Q: The target is a putative L-fucose mutarotase from Mobilicoccus.

Target sequence: MLRHIPSVLSPDLVKALMEMGEGDEIVLGEAGLPAHSVHPQVLRADGVEIVDLLAAVLELMPLDMTSDEQVILLGDDDGNPPPSWERYEPLFAGDVEVAALPRAGFYENMVGAAVVVVTGTRERGSSIVLRKGALD

Starting minibinder: HRRFHSDDVEDWLRRLRRFGLSSEVLRQVESFLRFADRSGLEVIFIEPYESGGRQKIVVTFRRRANPSRPRRRRIAFYYRLDD

Here is the predicted structure of the unmutated complex.
Amino acid sequence: MLRHIPSVLSPDLVKALMEMGEGDEIVLGEAGLPAHSVHPQVLRADGVEIVDLLAAVLELMPLDMTSDEQVILLGDDDGNPPPSWERYEPLFAGDVEVAALPRAGFYENMVGAAVVVVTGTRERGSSIVLRKGALD
Amino acid sequence: HRRFHSDDVEDWLRRLRRFGLSSEVLRQVESFLRFADRSGLEVIFIEPYESGGRQKIVVTFRRRANPSRPRRRRIAFYYRLDD
């Protein structure tokens, strides 16, 4: 156990976060996400909820404030933020720009991610993308 | 770029139509404005941009229930100009 590393983060996930370059994206995905058919690097966080994993990732990983958006949500059928955003929004300390993508567009974006994490969260529309920024 | 303010969904849409935005973009903005109203969000302003041959609409908003908290959020919608 290392100091300051949230225990919810597996060693493989911490390694992946360290290996990500500035501008790279990480996907925190609901359990039903078709990750293995879309992306070659998939980590599993079975038994972990996205909201808890997100909070832990945000403790370690800065967001890319030089890019257009820092957060991508899996939009609802109308292209709006999903109900899960209400639980995620308070976790972001600063002003962030969000995009909500329809399912097809979310999956297209996921192809270019550095890593995809599949979690135990079953709620549809819970998946979220973060873009890594430069350390302060 | 331009920044728009309004208290009314139809006034927002009227102002945005002047930029030659597609019907798809306007429908998405209308959808979000109605979502914001039913979700307790206050839309502050809307900013249209053009980026790489695509339209980008950024909506700046905050939670209506916490007026003393200045935190703002932005959401972006992307569309092609000729679609």

A: All structures and binding outcomes here are computed predictions, not measurements.

Q: What does Arg72Pro/Arg74Lys do to the binder?

A: Both sit in the third strand. Arg72 grazes the target's Asp95, while Arg74 forms a salt bridge with Glu97 and pairs its backbone with Val96 and Val98. Computed binding drops sharply, leaving no reliable placement. Proline lacks a backbone NH and may disrupt the strand, though neither mutation is isolated.

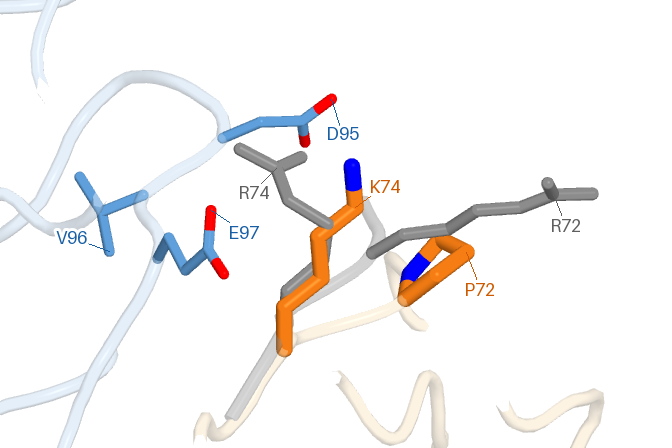
Arg72Pro/Arg74Lys near target Asp95, Val96 and Glu97, with old side chains gray, new ones orange and target residues blue. These views use one predicted model apiece and draw its polar contacts as dashes; some don't hold up in repeat predictions, and the text doesn't count them.

Q: And Leu41Arg, in the first strand?

A: Leu41 has no lasting contact with the target. The mutant scores far below the starting design, and its position is uncertain. Contacts don't explain this; perhaps the charge disturbs the binder's fold.

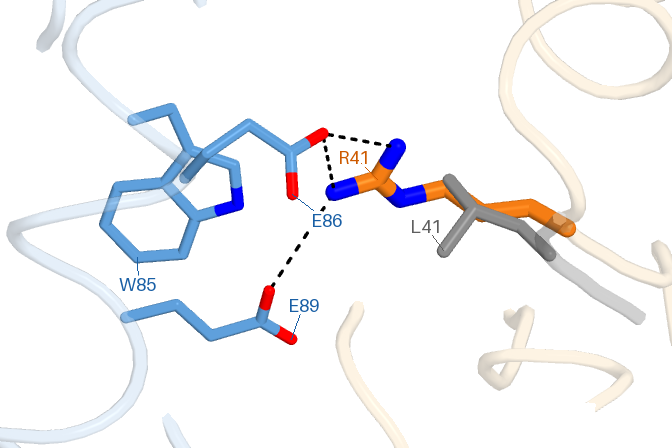
Leu41Arg with target Trp85, Glu86 and Glu89.

Q: What about Arg73Ala?

A: This third-strand arginine hydrogen-bonds to the target backbone at Glu89, Phe92 and Gly94, lies against Val96 and forms a salt bridge with Glu89. The predicted effect is negative, with no dependable binding geometry. A methyl group probably cannot fill that space.

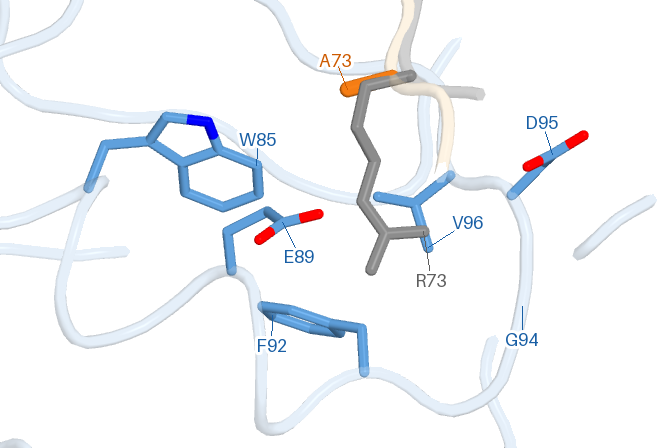
Arg73Ala with target Glu89, Phe92, Gly94 and Val96.

Q: How does Lys56Arg fare?

A: From the second strand, Lys56 makes salt bridges with the target's Asp68 and Glu97. The mutant is predicted to bind much more weakly, without a clear placement. The charge is preserved, so arginine's broader tip may fit poorly.

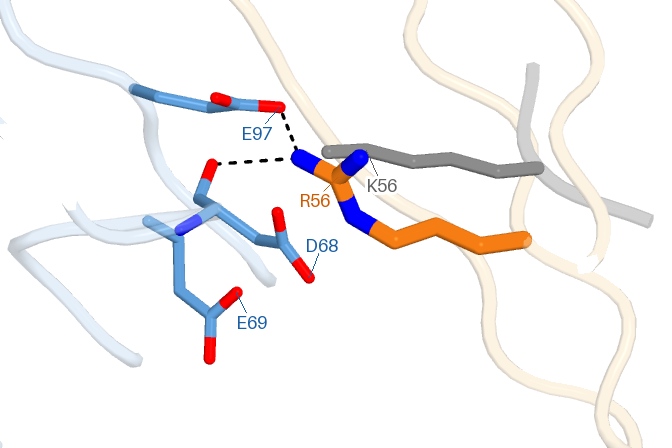
Lys56Arg with target Asp68 and Glu97.

Q: What happens with Phe32Ala?

A: Phe32, in the second helix, rests on the target's Pro81. Computed binding goes down steeply, and the arrangement becomes unclear. Aromatic rings stack well on proline, and this one may also support the binder's core.

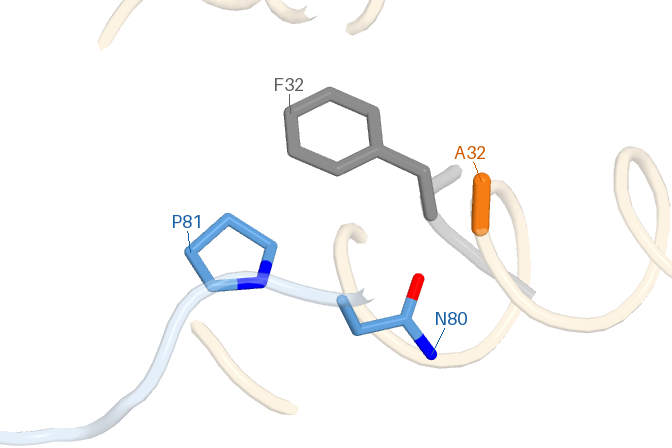
Phe32Ala with target Asn80 and Pro81.

Q: And Phe61Tyr?

A: Phe61, in the second strand, makes no consistent target contact. The mutation is predicted to stabilize the complex, and this mutant becomes the running best. Tyr61 hydrogen-bonds to Trp85 and Glu89 on a target helix, although binder Val58 leaves Glu97. The added hydroxyl likely reaches polar partners while preserving the ring's fit.

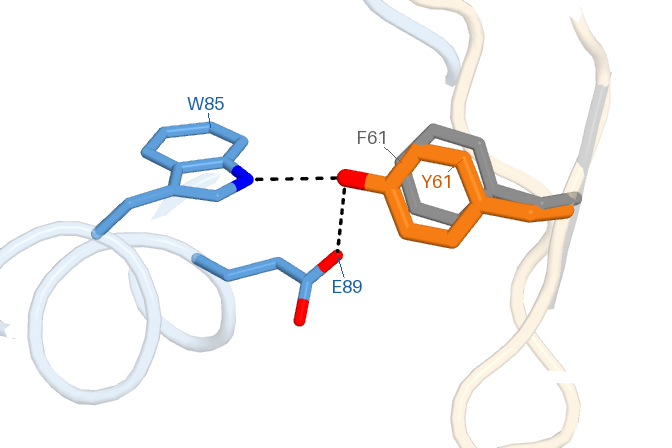
Phe61Tyr with target Trp85 and Glu89.

Q: On that background, what does Lys56Tyr do?

A: It replaces the lysine bridging the target's Asp68 and Glu97. The predicted effect is strongly negative, and the docking is unreliable. Together with the arginine result, this suggests that the site needs both lysine's charge and its slim shape.

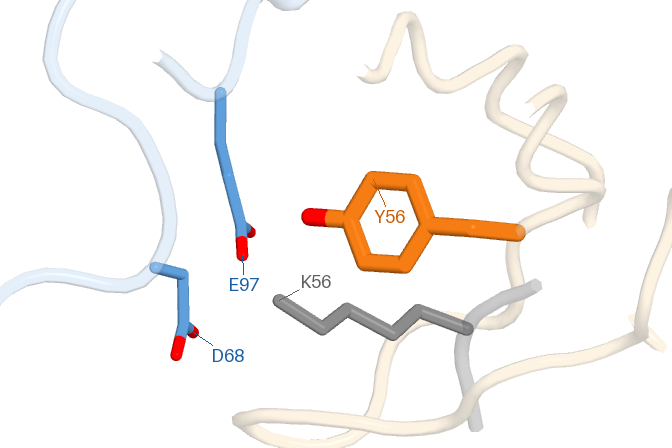
Lys56Tyr with target Asp68 and Glu97.

Q: What about Arg74Leu?

A: Arg74 supplies backbone pairing and a salt bridge to the target's Glu97. The mutant scores below the running best. Leu74 keeps no stable contact, and binder Ile75 and Ala76 lose their packing on Val98 and Glu97, respectively. The charge probably helps hold the strands together.

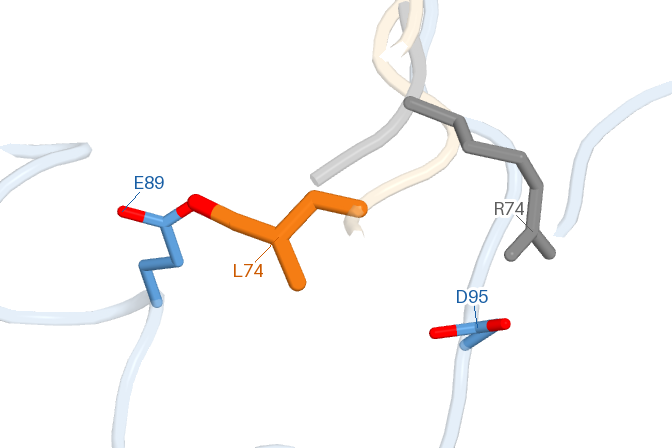
Arg74Leu near target Glu89 and Asp95, with the old binder overlaid on the new pose.

Q: And Ser31Asn/Ala76Asp?

A: Ser31, in the second helix, hydrogen-bonds to the target's Asn80. Ala76, just past the third strand, touches Glu97 and pairs its backbone with Val98. The pair is predicted to destabilize the complex greatly, leaving its geometry unresolved. Aspartate may repel Glu97, but either mutation could be responsible.

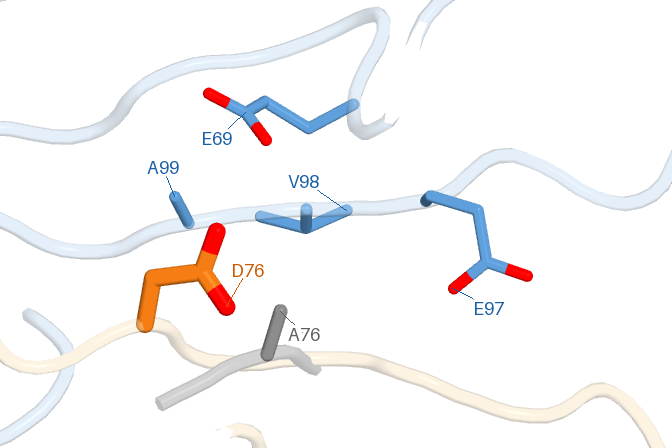
Ala76Asp with target Glu69, Glu97, Val98 and Ala99.

Q: How does Arg73His compare?

A: Arg73 holds the target's Glu89 and nearby backbone. Computed binding goes down. His73 lies against Trp85 and Glu89 and hydrogen-bonds to the latter. Binder Arg71 and Arg72 gain hydrogen bonds, but Ala76 and Tyr78 lose packing. The shorter, mostly neutral ring apparently cannot make up for what arginine provided.

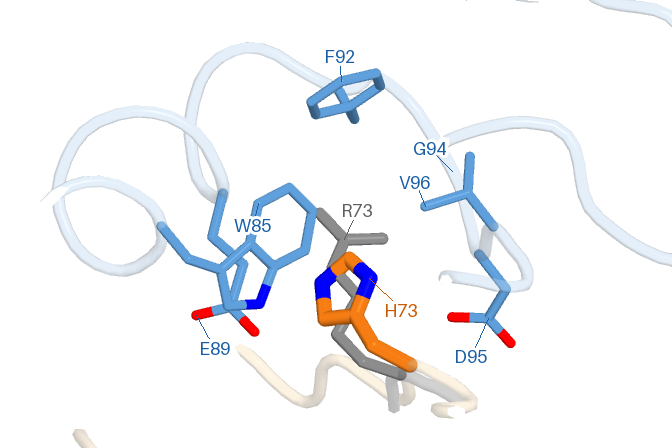
Arg73His with target Trp85, Glu89, Phe92 and Gly94.

Q: What does Phe35Leu do?

A: Phe35, in the second helix, covers the target's Asn80 and Pro81. The mutant scores far below the running best. Leu35 reaches only Asn80, and binder Arg63, Ile75 and Ala76 lose packing, despite new contacts from Lys56 and Val58. A flat ring seems important for covering the proline.

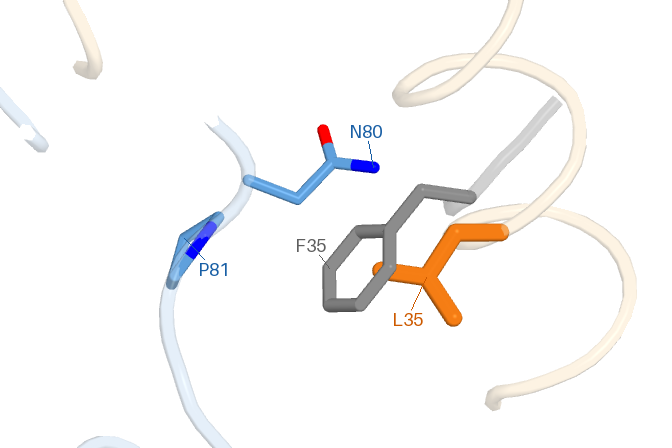
Phe35Leu with target Asn80 and Pro81.

Q: And Ile75Val/Tyr78Asn, in the loop after the third strand?

A: Ile75 touches the target's Pro81 and Val98, while Tyr78 leans on and hydrogen-bonds to Glu69. Predicted binding is much weaker, with no trustworthy placement. Both side chains shrink, plausibly costing packing, but their effects cannot be separated.

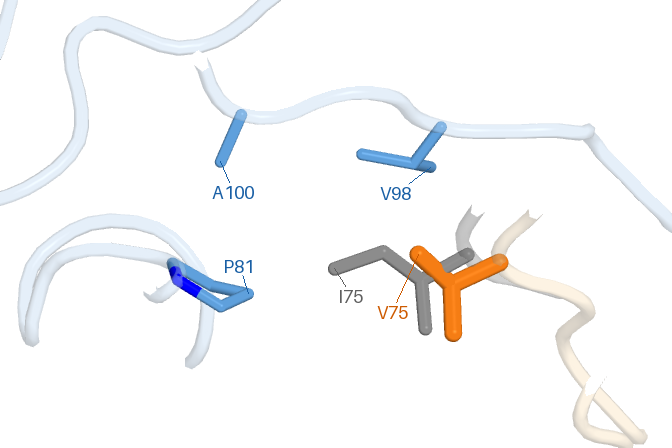
Ile75Val with target Pro81, Val98 and Ala100.

Q: What about Tyr78Asp?

A: This replaces the ring and hydroxyl that meet the target's Glu69. The predicted effect is strongly negative, and the binder's position is indeterminate. Losing the ring may matter, and a carboxylate beside Asp68 and Glu69 probably adds repulsion.

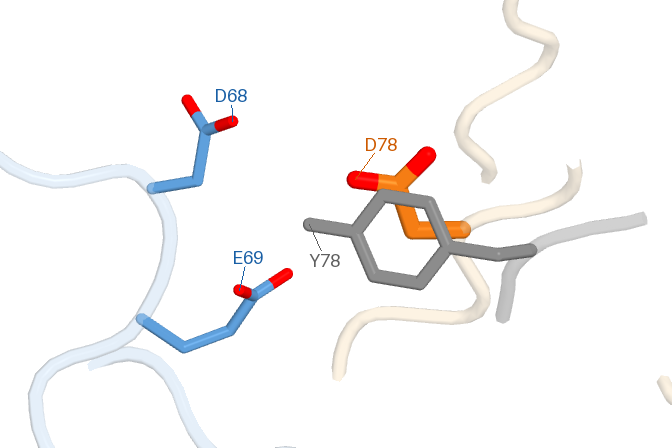
Tyr78Asp with target Asp68 and Glu69.

Q: How does Phe35Trp/Arg72Lys fare?

A: Phe35 sits on the target's Asn80 and Pro81, and Arg72 only brushes Asp95. The mutant is predicted to bind more weakly. Lys72 gains a backbone hydrogen bond to Asp95, but Trp35 has no persistent contact, and binder Arg63 and Ala76 lose packing. Tryptophan may be too bulky, though it is not tested alone.

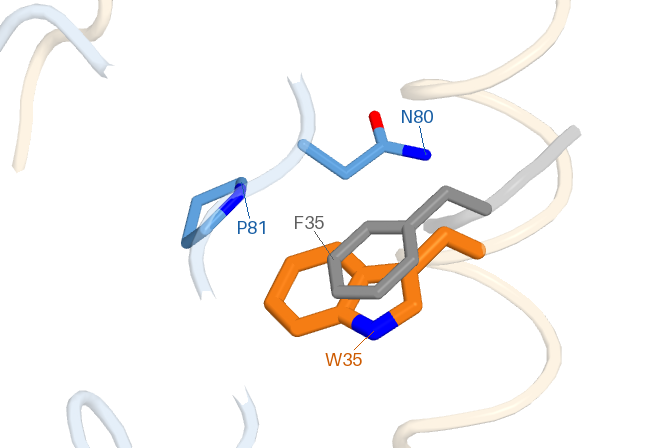
Phe35Trp with target Asn80 and Pro81.

Q: And Ile75Met?

A: Ile75 lies against the target's Pro81 and Val98. Computed binding is essentially unchanged, so the running best stays. Met75 keeps both contacts and adds Ala99, suggesting that this nonpolar patch accepts either shape.

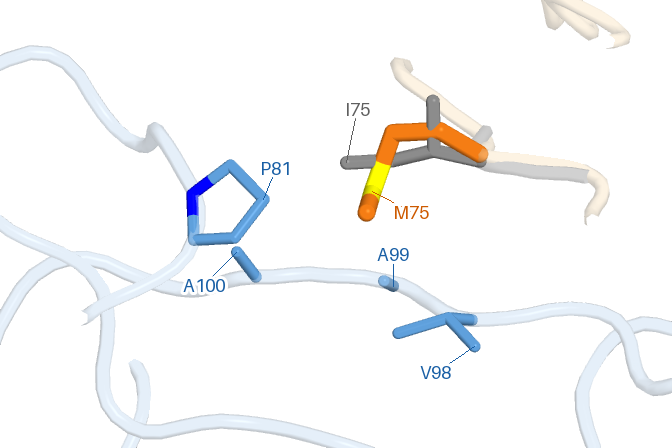
Ile75Met with target Pro81, Val98 and Ala99.

Q: What happens with Ser51Arg/Arg73Phe?

A: Ser51, in the first strand, has no regular target contact, while Arg73 grips Glu89 and nearby backbone. The mutant scores above the running best and replaces it. Phe73 nestles against the target's Trp85, Glu89 and Val96. Binder Arg63 gains a salt bridge to Glu86, and Arg71 a hydrogen bond to Pro90's backbone. Phenylalanine may bury this surface better than alanine or histidine. Arg51 makes no lasting contact, but its charge could help near an acidic target, so credit remains uncertain.

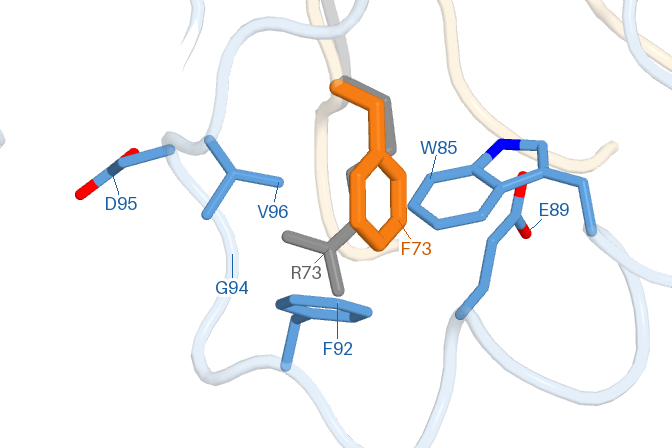
Arg73Phe with target Trp85, Glu89 and Val96.

Q: And Arg72Lys on that background?

A: Arg72 still only skims the target's Asp95. Computed binding goes up, and the mutation is kept. The binder shifts, with Lys72 lying against Glu97 and pairing its backbone with Val98. Binder Val58 gains packing on Glu97, and Arg63 and Arg71 on Glu89. Meanwhile, Lys56 loses Glu97, Arg71 loses Pro90 and Phe73 leaves Trp85. The gain probably reflects a realigned strand. The earlier decline with Lys72 could stem from Trp35 or the different background.

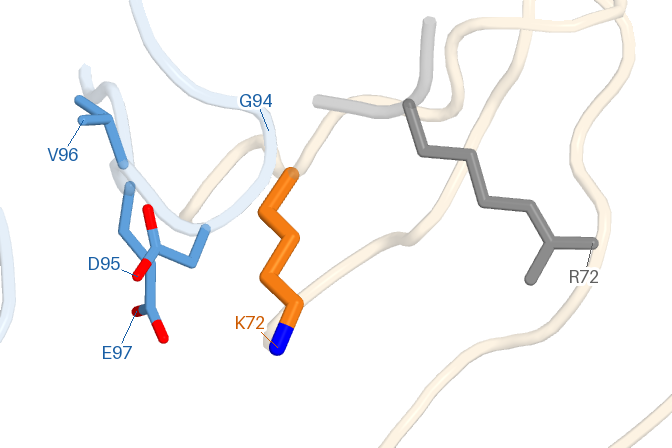
Arg72Lys near target Asp95, Val96 and Glu97, with the old binder overlaid on the new pose.

Q: Which design is best overall?

A: Ser51Arg/Phe61Tyr/Arg72Lys/Arg73Phe scores far above the start, with a confidently predicted interface.

Final sequence: HRRFHSDDVEDWLRRLRRFGLSSEVLRQVESFLRFADRSGLEVIFIEPYERGGRQKIVVTYRRRANPSRPRKFRIAFYYRLDD

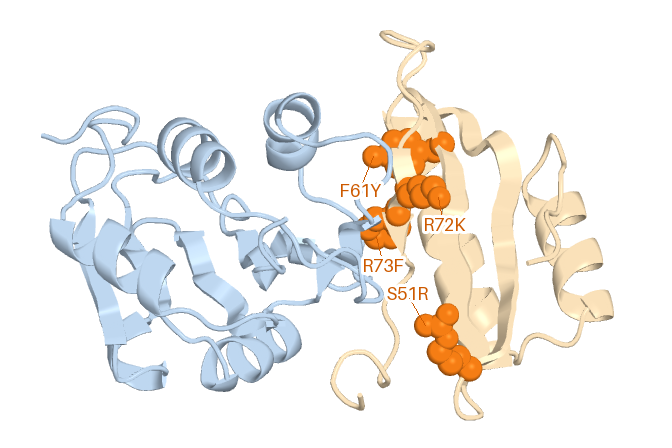
The final complex, with the target pale blue, the binder pale orange and side chains that differ from the start as orange spheres.

Q: What does this target want from a binder?

A: The predictions favor a strand paired with the target's Val98, flanked by aromatic packing and positive charges. In the final model, binder Lys72 and Arg74 provide the pairing. Phe73 covers the target's Pro81 and Val98 through Ala100, Phe32 and Phe35 also meet Pro81, and Ser31 hydrogen-bonds to Asn80. Tyr61 offers a hydroxyl to Trp85 and Glu89.

Positive side chains match the target's acidic surface: Arg51 and Lys56 meet Asp68, Arg63 meets Glu86 and Glu89, and Arg74 meets Glu69 and Glu97. Binder Arg80 bridges Glu25 and Glu69, though it lies near the target's like-charged Arg131.

The predictions disfavor resizing binder Phe35, shrinking Phe32, replacing Lys56 even with arginine, and putting arginine at 41, alanine or histidine at 73, leucine at 74 or aspartate at 78. Proline at 72 and aspartate at 76 are suspect, but appear only in double mutants. These preferences all come from before the binder's shift, so some may differ in the final arrangement.